# Reading a minibinder interface, one step at a time

A tryptophan on a beta strand was the most distinctive residue of this site, which also offered a helical stretch bearing lysine, phenylalanine and glutamate. The target was a pyridoxamine 5'-phosphate oxidase N-terminal domain-containing protein from Mycobacteriales, and the binder was a helical miniprotein of 80 residues. All structures and binding outcomes here were computational estimates, and none was measured.

Target sequence: MPLSVSEREQFLSEPHIAALSVSAGESRGPLTVPIWYQYAAGGDLWVLTGAGSEKARLIEAAGRFTMMVERVDPTVRYVSVEGAVARTVPGTDAQLREITERYLAPEKVDAYLDFARAELGEQVAIYLRPEHWRSADMGAA

Starting binder: SQELVEALIAGAQATVASALEKAAAGDPSDRDDLEMLGPYAALLRKEGEKVGSPRADEMIDFLISEENMELLREAPKKAQ

Structure prediction before any mutation:
């Protein structure tokens, strides 16, 4: 069964590991990779990624991308959302901490922030405007 | 399950190994691999908590550790 508007927005607001998918041109299938994201109901979704990353370059070229999240317990459910890039801006330390706190235990956060600052380079925040949704709850697995 | 936790540990280790190989070869996509370590750490947390795995917690600590950062910094890298 498809999800209601409130159900799909609530599910997307939970910190699932998302599959990001973006066009890689006519001669290749899309780039599809796991990623962290932030989303609040009614707003734009955003991700952080390296400013020179393959993800960032392909998203800029395509002007749009897809995010899909899922779970298998207590029921099998997915939400997929696709839309245009609303904006790309420099990522901030506050955004890095915010998204890290969504996904990691509190005691791991500071170490992850040190790692990210040392190894991942300059970050951008890329905002997706939700335009097209797909969803289903398929019941218990 | 404990089996899923072990698979995630193996996947995270392979991702670090891939990043090191790419760094040694001068392939700039090593940072793309390193960006996957966050998602691996989050999955290890989620699945490790379900089964109470100290190995999952230890792997998270290694992935974000100064030791791992030193390995990445010391890998041979070609000039651009």
């Amino acid at each position: 069964m498809p999800l209601s508007v409130s159900e799909r927005e609530q599910f997307l607001s939970e910190p699932h590991i998302a599959a990001l998918s973006v066009s890689a041109g006519e001669s290749r299938g899309p780039l599809t990779v796991p990623i962290w994201y932030q989303y609040a109901a009614g707003g734009d979704l955003w991700v952080l990624t390296g400013a020179g990353s393959e993800k960032a370059r392909l998203i800029e070229a395509a002007g749009r991308f897809t995010m899909m999240v899922e779970r298998v317990d207590p029921t099998v459910r997915y939400v997929s959302v696709e839309g245009a890039v609303a904006r790309t801006v420099p990522g901030t330390d506050a955004q890095l901490r915010e998204i890290t706190e969504r996904y990691l235990a509190p005691e791991k956060v500071d170490a992850y922030l040190d790692f990210a600052r040392a190894e991942l380079g300059e970050q951008v925040a890329i905002y997706l405007r939700p335009e097209h949704w797909r969803s289903a709850d398929m019941g218990a697995a | 399950s404990q089996e899923l936790v072990e698979a995630l540990i193996a996947g995270a280790q392979a991702t670090v190994a891939s990043a090191l190989e790419k760094a040694a070869a001068g392939d700039p996509s090593d940072r793309d691999d390193l960006e996957m370590l966050g998602p691996y750490a989050a999955l290890l947390r989620k699945e490790g908590e379900k089964v109470g795995s100290p190995r999952a917690d230890e792997m998270i600590d290694f992935l974000i550790s100064e030791e791992n950062m030193e390995l990445l910094r010391e890998a041979p890298k070609k000039a651009q």

At the start, binder helix 2 lay against target P34, W36 and I17, and its E35 paired with target K55. Helix 3 set binder D57, I60, D61 and I64 around target K108, while helix 4 met target F115 and E119. Each step applied mutations to the incumbent, the best design so far, and they were carried forward only if the variant displaced it.

## Step 1. D57I+I64M

D57I+I64M gave a far poorer predicted binder, with no reliable placement on the target. Binder D57 had formed a salt bridge with target K108, and binder I64 had rested against target K108, A111 and Y112. Removing a charge while reshaping the nearby packing probably disturbed this patch, though either mutation could have been responsible.

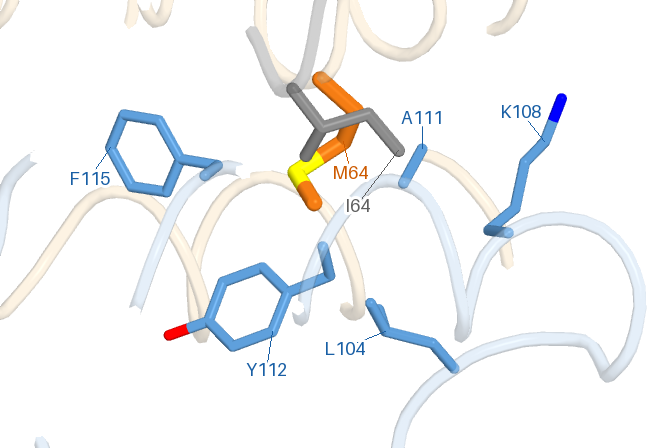
Binder I64M, overlaid on the earlier pose, with the old side chain gray, the new one orange and target residues including K108, A111 and Y112 blue. In every panel, a dashed line is a polar contact in that particular model; a bond that most other predictions lack is treated as absent in the text.

## Step 2. E35N

The predicted effect of E35N was strongly negative. Binder E35 had hydrogen-bonded to target T49 and the G50 backbone and formed a salt bridge with K55. Asparagine, shorter and neutral, presumably could not sustain that network, and this mutation alone left the binding mode uncertain.

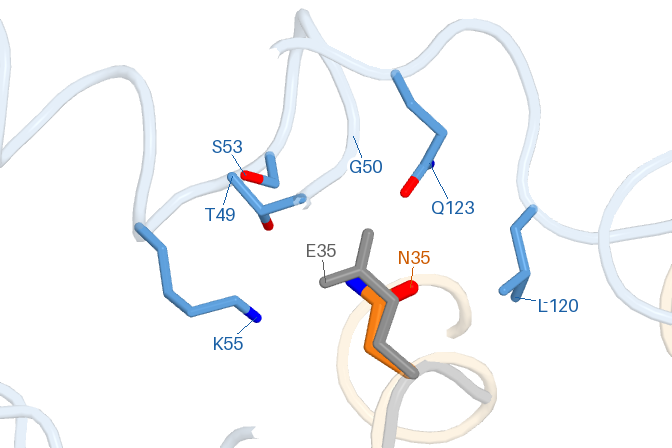
Binder E35N, overlaid on the earlier pose, with target T49, G50 and K55.

## Step 3. G38M+R73P

With G38M+R73P, the design was much less likely to bind, by the model, and no convincing complex emerged. The backbone of binder G38 had hydrogen-bonded to target W36, a close approach that methionine may have obstructed. Proline at 73 removed the arginine that paired with target E119 and may also have distorted helix 4.

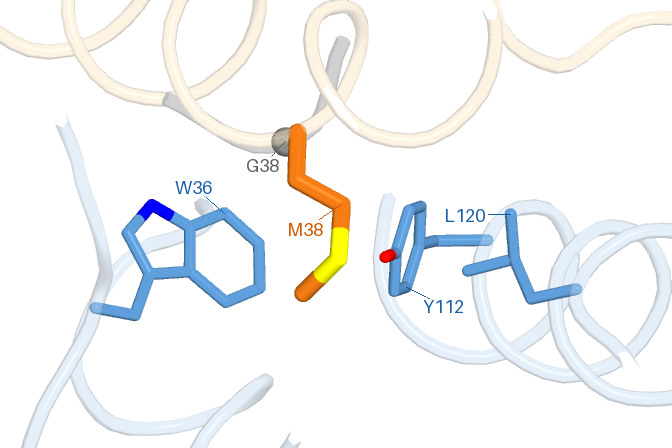
Binder G38M with target W36, Y112 and L120.

## Step 4. A14E+M36L

A14E+M36L was superior by the score and became the incumbent. Binder position 14, in helix 1, had no consistent target contact before or after. At binder position 36, leucine sat against target P34 just as methionine had, so the contacts did not reveal which mutation helped.

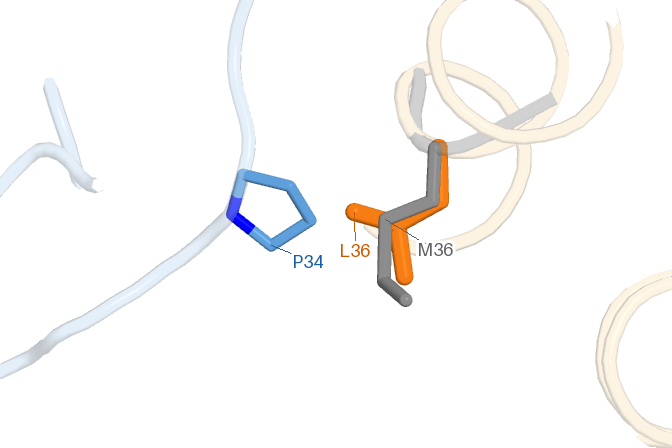
Binder M36L beside target P34.

## Step 5. L36M

The reversion L36M produced a poorer predicted binder. Both side chains touched target P34, but because binder E14 stayed, the comparison isolated an advantage for leucine in this background. Its less flexible side chain may have fitted the proline ring at a smaller entropic cost.

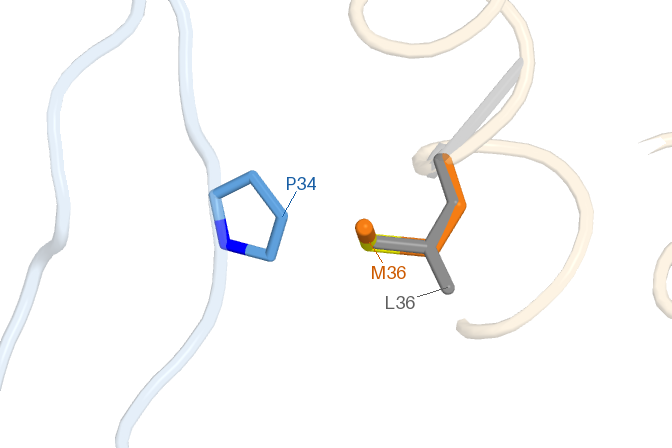
Binder L36M beside target P34.

## Step 6. L37K+I64T

Under L37K+I64T, the modelled interface deteriorated. Binder K37 still reached target F115, but T64 kept only target Y112, giving up K108 and A111. Binder G38 also lost its hydrogen bond to target W36, while binder E66 gained contact with target D114. More polar side chains probably suited these packing positions less well.

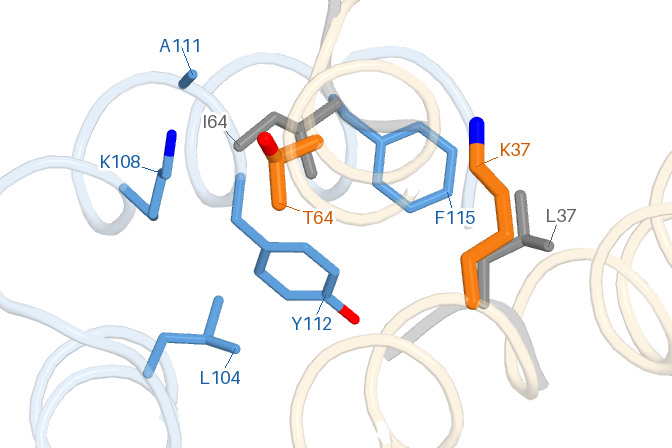
Binder L37K+I64T with target K108, A111, Y112 and F115.

## Step 7. D32L+D57N+I64M

D32L+D57N+I64M was far inferior by the score and could not be placed with confidence. Leucine at binder position 32 removed a negative charge near target E54, which might have relieved repulsion. Any such benefit was outweighed, perhaps because the variant also neutralized a partner of target K108 and replaced the isoleucine beside it.

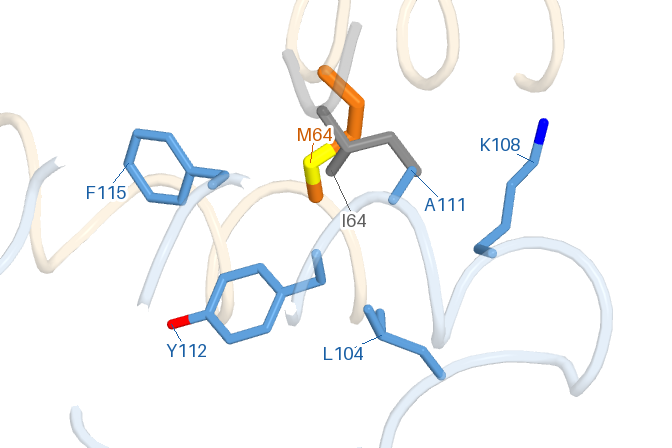
Binder I64M with target K108, A111 and Y112.

## Step 8. L37E+L63D+R73V

L37E+L63D+R73V had a large negative predicted effect, leaving no dependable bound structure. Binder L37 had leaned on target F115, and binder L63 had grazed it. Carboxylates are poor partners for an aromatic face, and valine could not replace the salt bridge from binder R73 to target E119, so several causes were plausible.

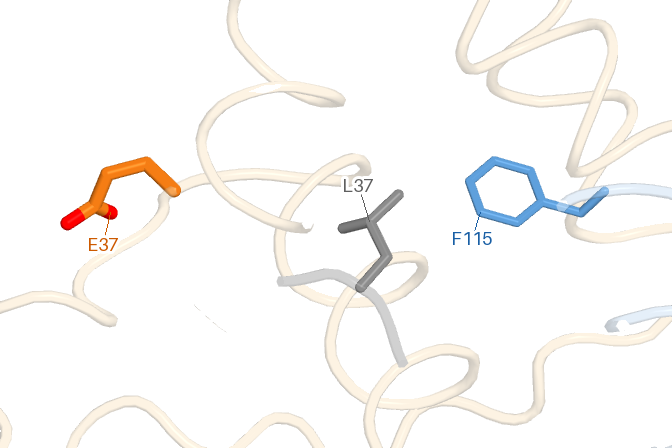
Binder L37E, overlaid on the earlier pose, beside target F115.

## Step 9. L34V+I60L

L34V+I60L made a much poorer predicted binder, a result the contacts did not explain. Binder V34 packed against target F115 and L120, which leucine had only brushed, and binder L60 still met target K108. Binder R31 even gained a salt bridge to target E119, and binder L72 reached target F115. Conservative mutations and added contacts were no guarantee of progress.

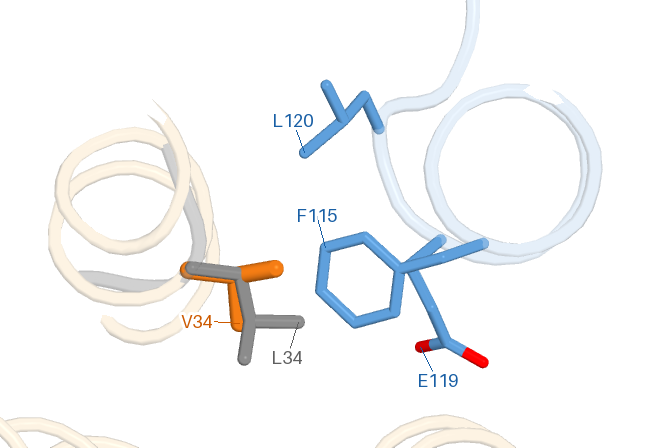
Binder L34V with target F115, E119 and L120.

## Step 10. A42S+R45E

The predicted effect of A42S+R45E was roughly neutral, and the incumbent stayed. Binder S42 lost alanine's contact with target I17 but hydrogen-bonded to target W36. Binder E45 remained against target L104 and A105, bonding to the backbone of A105 instead of Y103, while binder D32 gained a bond to the target E54 backbone. These exchanges may have balanced out.

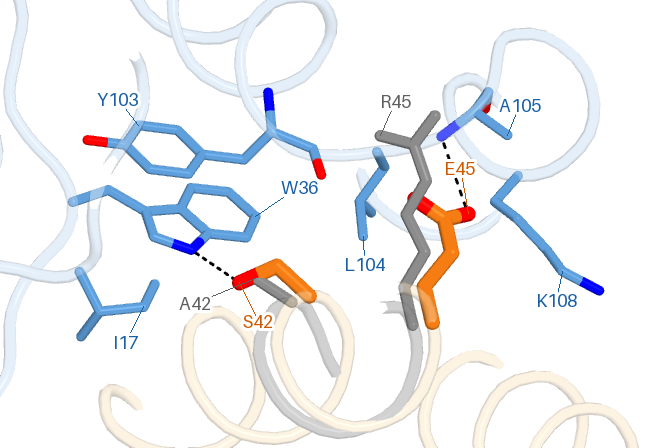
Binder A42S+R45E with target I17, W36, Y103, L104 and A105.

## Step 11. L36M+I64Q

After L36M+I64Q, binding was far less likely, by the model, and the binder's position was unresolved. L36M alone had caused a smaller setback on the same incumbent, which implicated I64Q in the additional loss. A polar amide was probably a poor substitute for isoleucine against target A111, Y112 and the aliphatic part of K108.

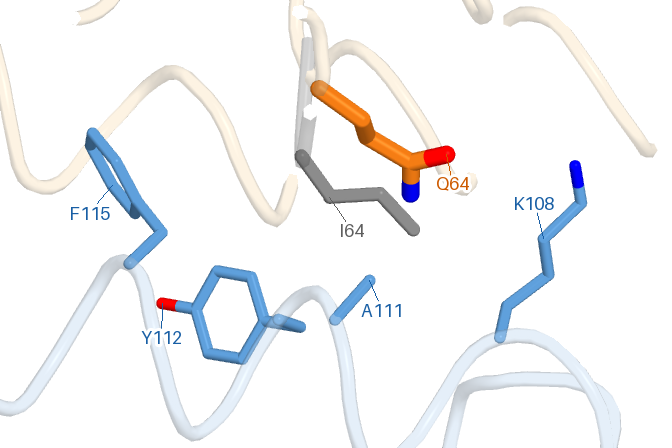
Binder I64Q with target K108, A111, Y112 and F115.

## Step 12. E35P+I64L+R73Q

With E35P+I64L+R73Q, the modelled interface deteriorated sharply, and no trustworthy arrangement remained. Proline could not reproduce the bonds from binder E35 to target T49, G50 and K55, and it may have bent helix 2. Step 2 made this a likely cause, although altered packing at binder position 64 and the lost charge at 73 could have contributed.

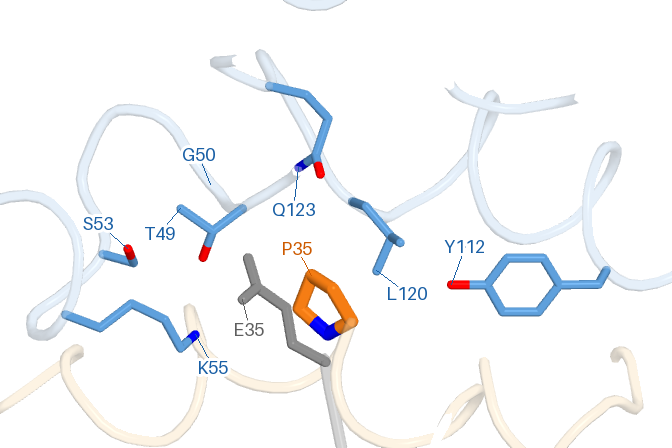
Binder E35P with target T49, G50 and K55.

## Step 13. L34F

L34F yielded a better predicted binder and joined A14E+M36L in the incumbent. Where leucine had only skimmed the surface, binder F34 settled against target F115, suggesting useful packing between aromatic rings. Binder E66 also reached target A118. The hydrogen bond from binder G38 to target W36 disappeared, so an improvement did not require it.

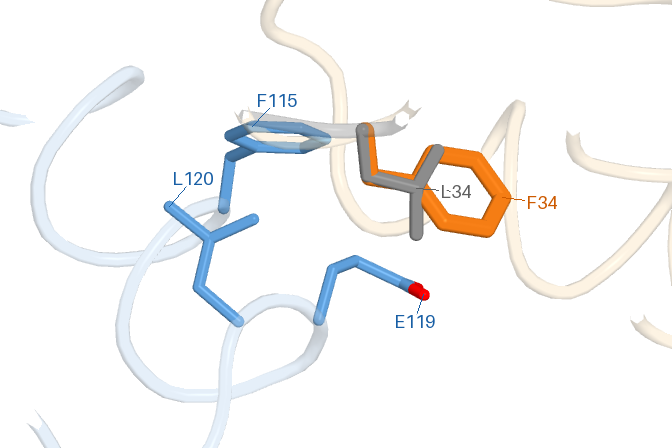
Binder L34F with target F115, E119 and L120.

## Step 14. N68L

N68L proved greatly inferior by the score. Neither side chain at this helix 4 position made lasting contact with the target, so the effect was presumably indirect, perhaps through a shift in the binder's helices. Binder F34 moved from target F115 to E119, while binder E35 and E66 lost their packing against target L120 and A118, respectively.

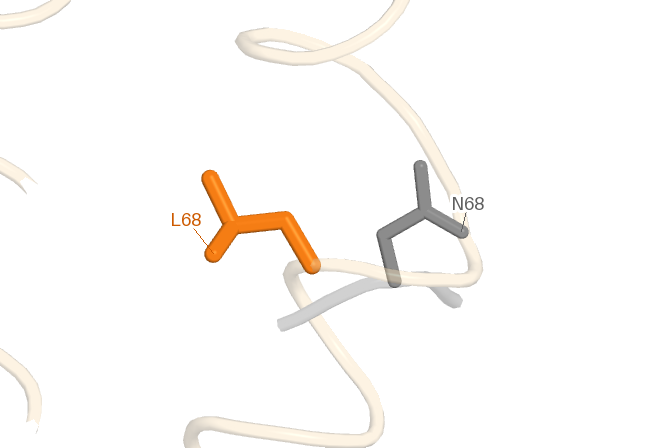
Binder N68L, with no target residue near enough to be drawn.

## Step 15. L36R+L43F+M69E

For L36R+L43F+M69E, the predicted effect was heavily negative, and no clear binding mode was found. Binder L36 had covered target P34, L43 had met target I17, and M69 had lain against target F115 and E119. Charge on nonpolar surfaces, crowding at I17 and repulsion from E119 were all possible explanations.

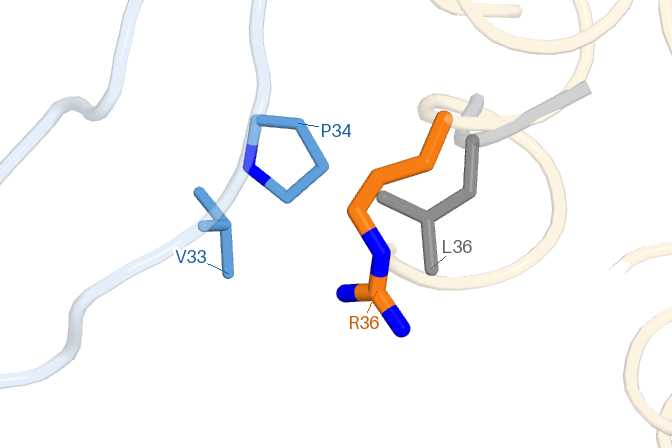
Binder L36R, overlaid on the earlier pose, with target V33 and P34.

## Step 16. F34L+L36M+P76R

With F34L+L36M+P76R, the modelled interface improved, and the variant became the incumbent. Binder P76 had made no regular target contact, whereas R76 took over from R73 in a salt bridge to target E119. Binder L34 and M36 touched target F115 and P34, respectively. Binder G38 regained its bond to target W36 and binder L72 met target E119, although binder E35 and E66 lost some packing.

The two reversions left this design differing from the step 5 variant only by P76R. That variant had trailed an earlier incumbent, so P76R earned the credit, whether through the new ion pair or the removal of proline from a helix.

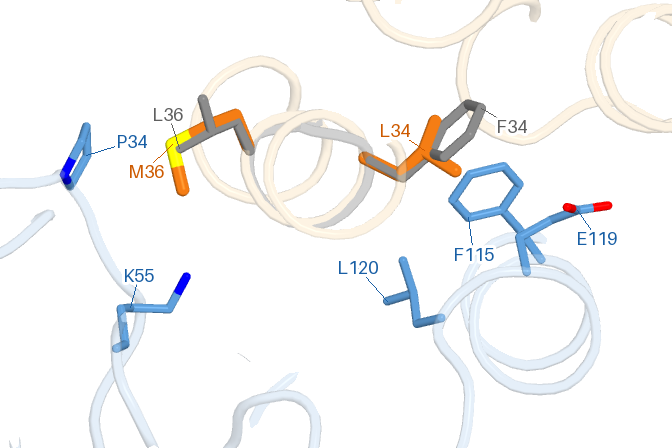
Binder F34L+L36M with target P34, F115, E119 and L120.

## Step 17. L37N+A42K+L63W

L37N+A42K+L63W was much less likely to bind, by the model, and lacked a credible docked structure. Binder A42 had nestled among target I17, W36 and Y103, a space that accepted serine in step 10 but was probably too tight for lysine. Polar N37 and bulky W63 on the binder may also have disrupted packing around target F115.

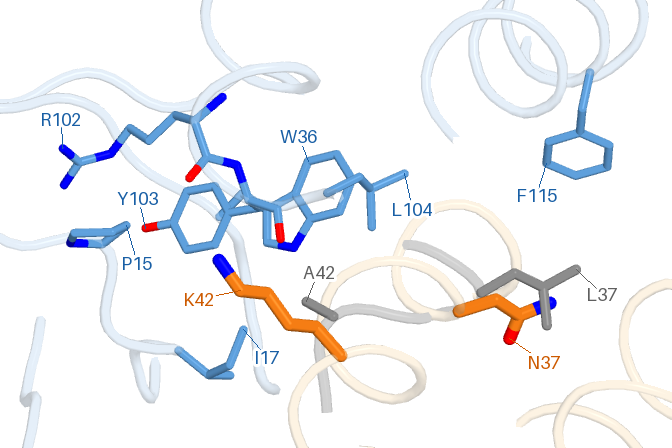
Binder L37N+A42K with target I17, W36, Y103 and F115.

## Step 18. Q2K+T15S+D32E

Q2K+T15S+D32E was inferior by the score. The two helix 1 positions had no stable target contact, while binder E32 kept the bond to the target E54 backbone and added packing against S53 and E54. Elsewhere, target K108 lost its salt bridge with binder D57 and its contact with I60, and binder G38 lost its hydrogen bond. Those losses may have outweighed the new packing, but no single mutation could be blamed.

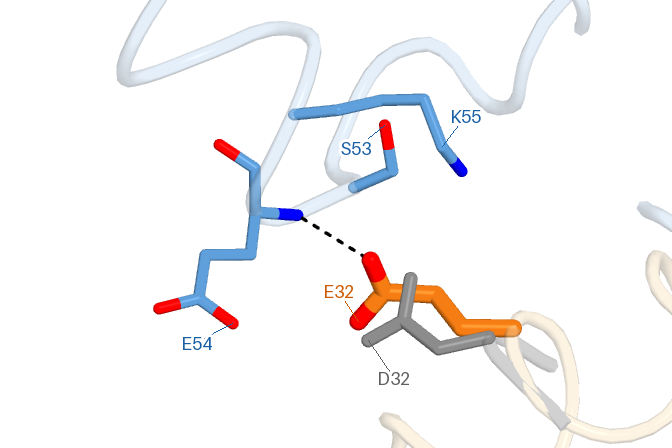
Binder D32E with target S53, E54 and K55.

## The final design and what the target wanted

The best design came from step 16. It differed from the start only by A14E+P76R, yet it was a far better predicted binder, with a confidently modelled interface.

Final binder: SQELVEALIAGAQETVASALEKAAAGDPSDRDDLEMLGPYAALLRKEGEKVGSPRADEMIDFLISEENMELLREARKKAQ

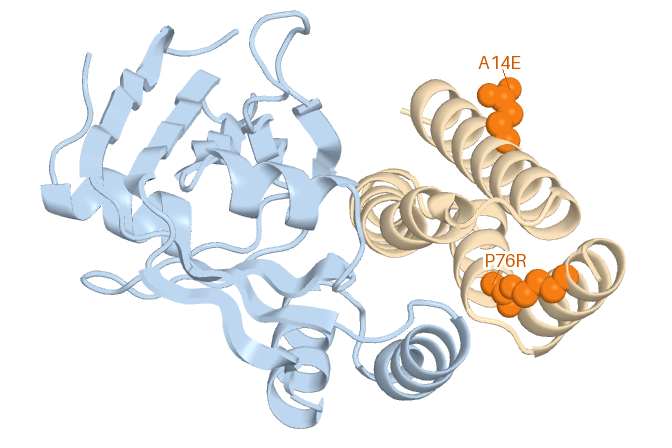
The whole final complex, with the target pale blue, the binder pale orange and the side chains that differ from the start as orange spheres.

The predictions favored charged partners for three target residues: binder E35 for K55, binder R76 for E119, and binder D57 and D61 for K108. Single-mutation comparisons supported the first two, while the acidic pair rested on modelled contacts and, for D57, combined mutations.

Between these anchors, the favored designs kept nonpolar side chains: leucine or phenylalanine at binder position 34 and leucine at 37 against target F115, leucine or methionine at 36 against target P34, and isoleucine at 64 against target A111 and Y112. Near target W36 they kept small residues, binder G38 and A42.

The predictions argued against shortening and neutralizing binder E35, and against putting leucine in place of N68, even though it lay outside the interface. With less certainty, because the mutations came in groups, they also disfavored new prolines in the helices, bulky residues beside the target's tryptophan, and polar or charged side chains at binder positions 36, 37 and 64.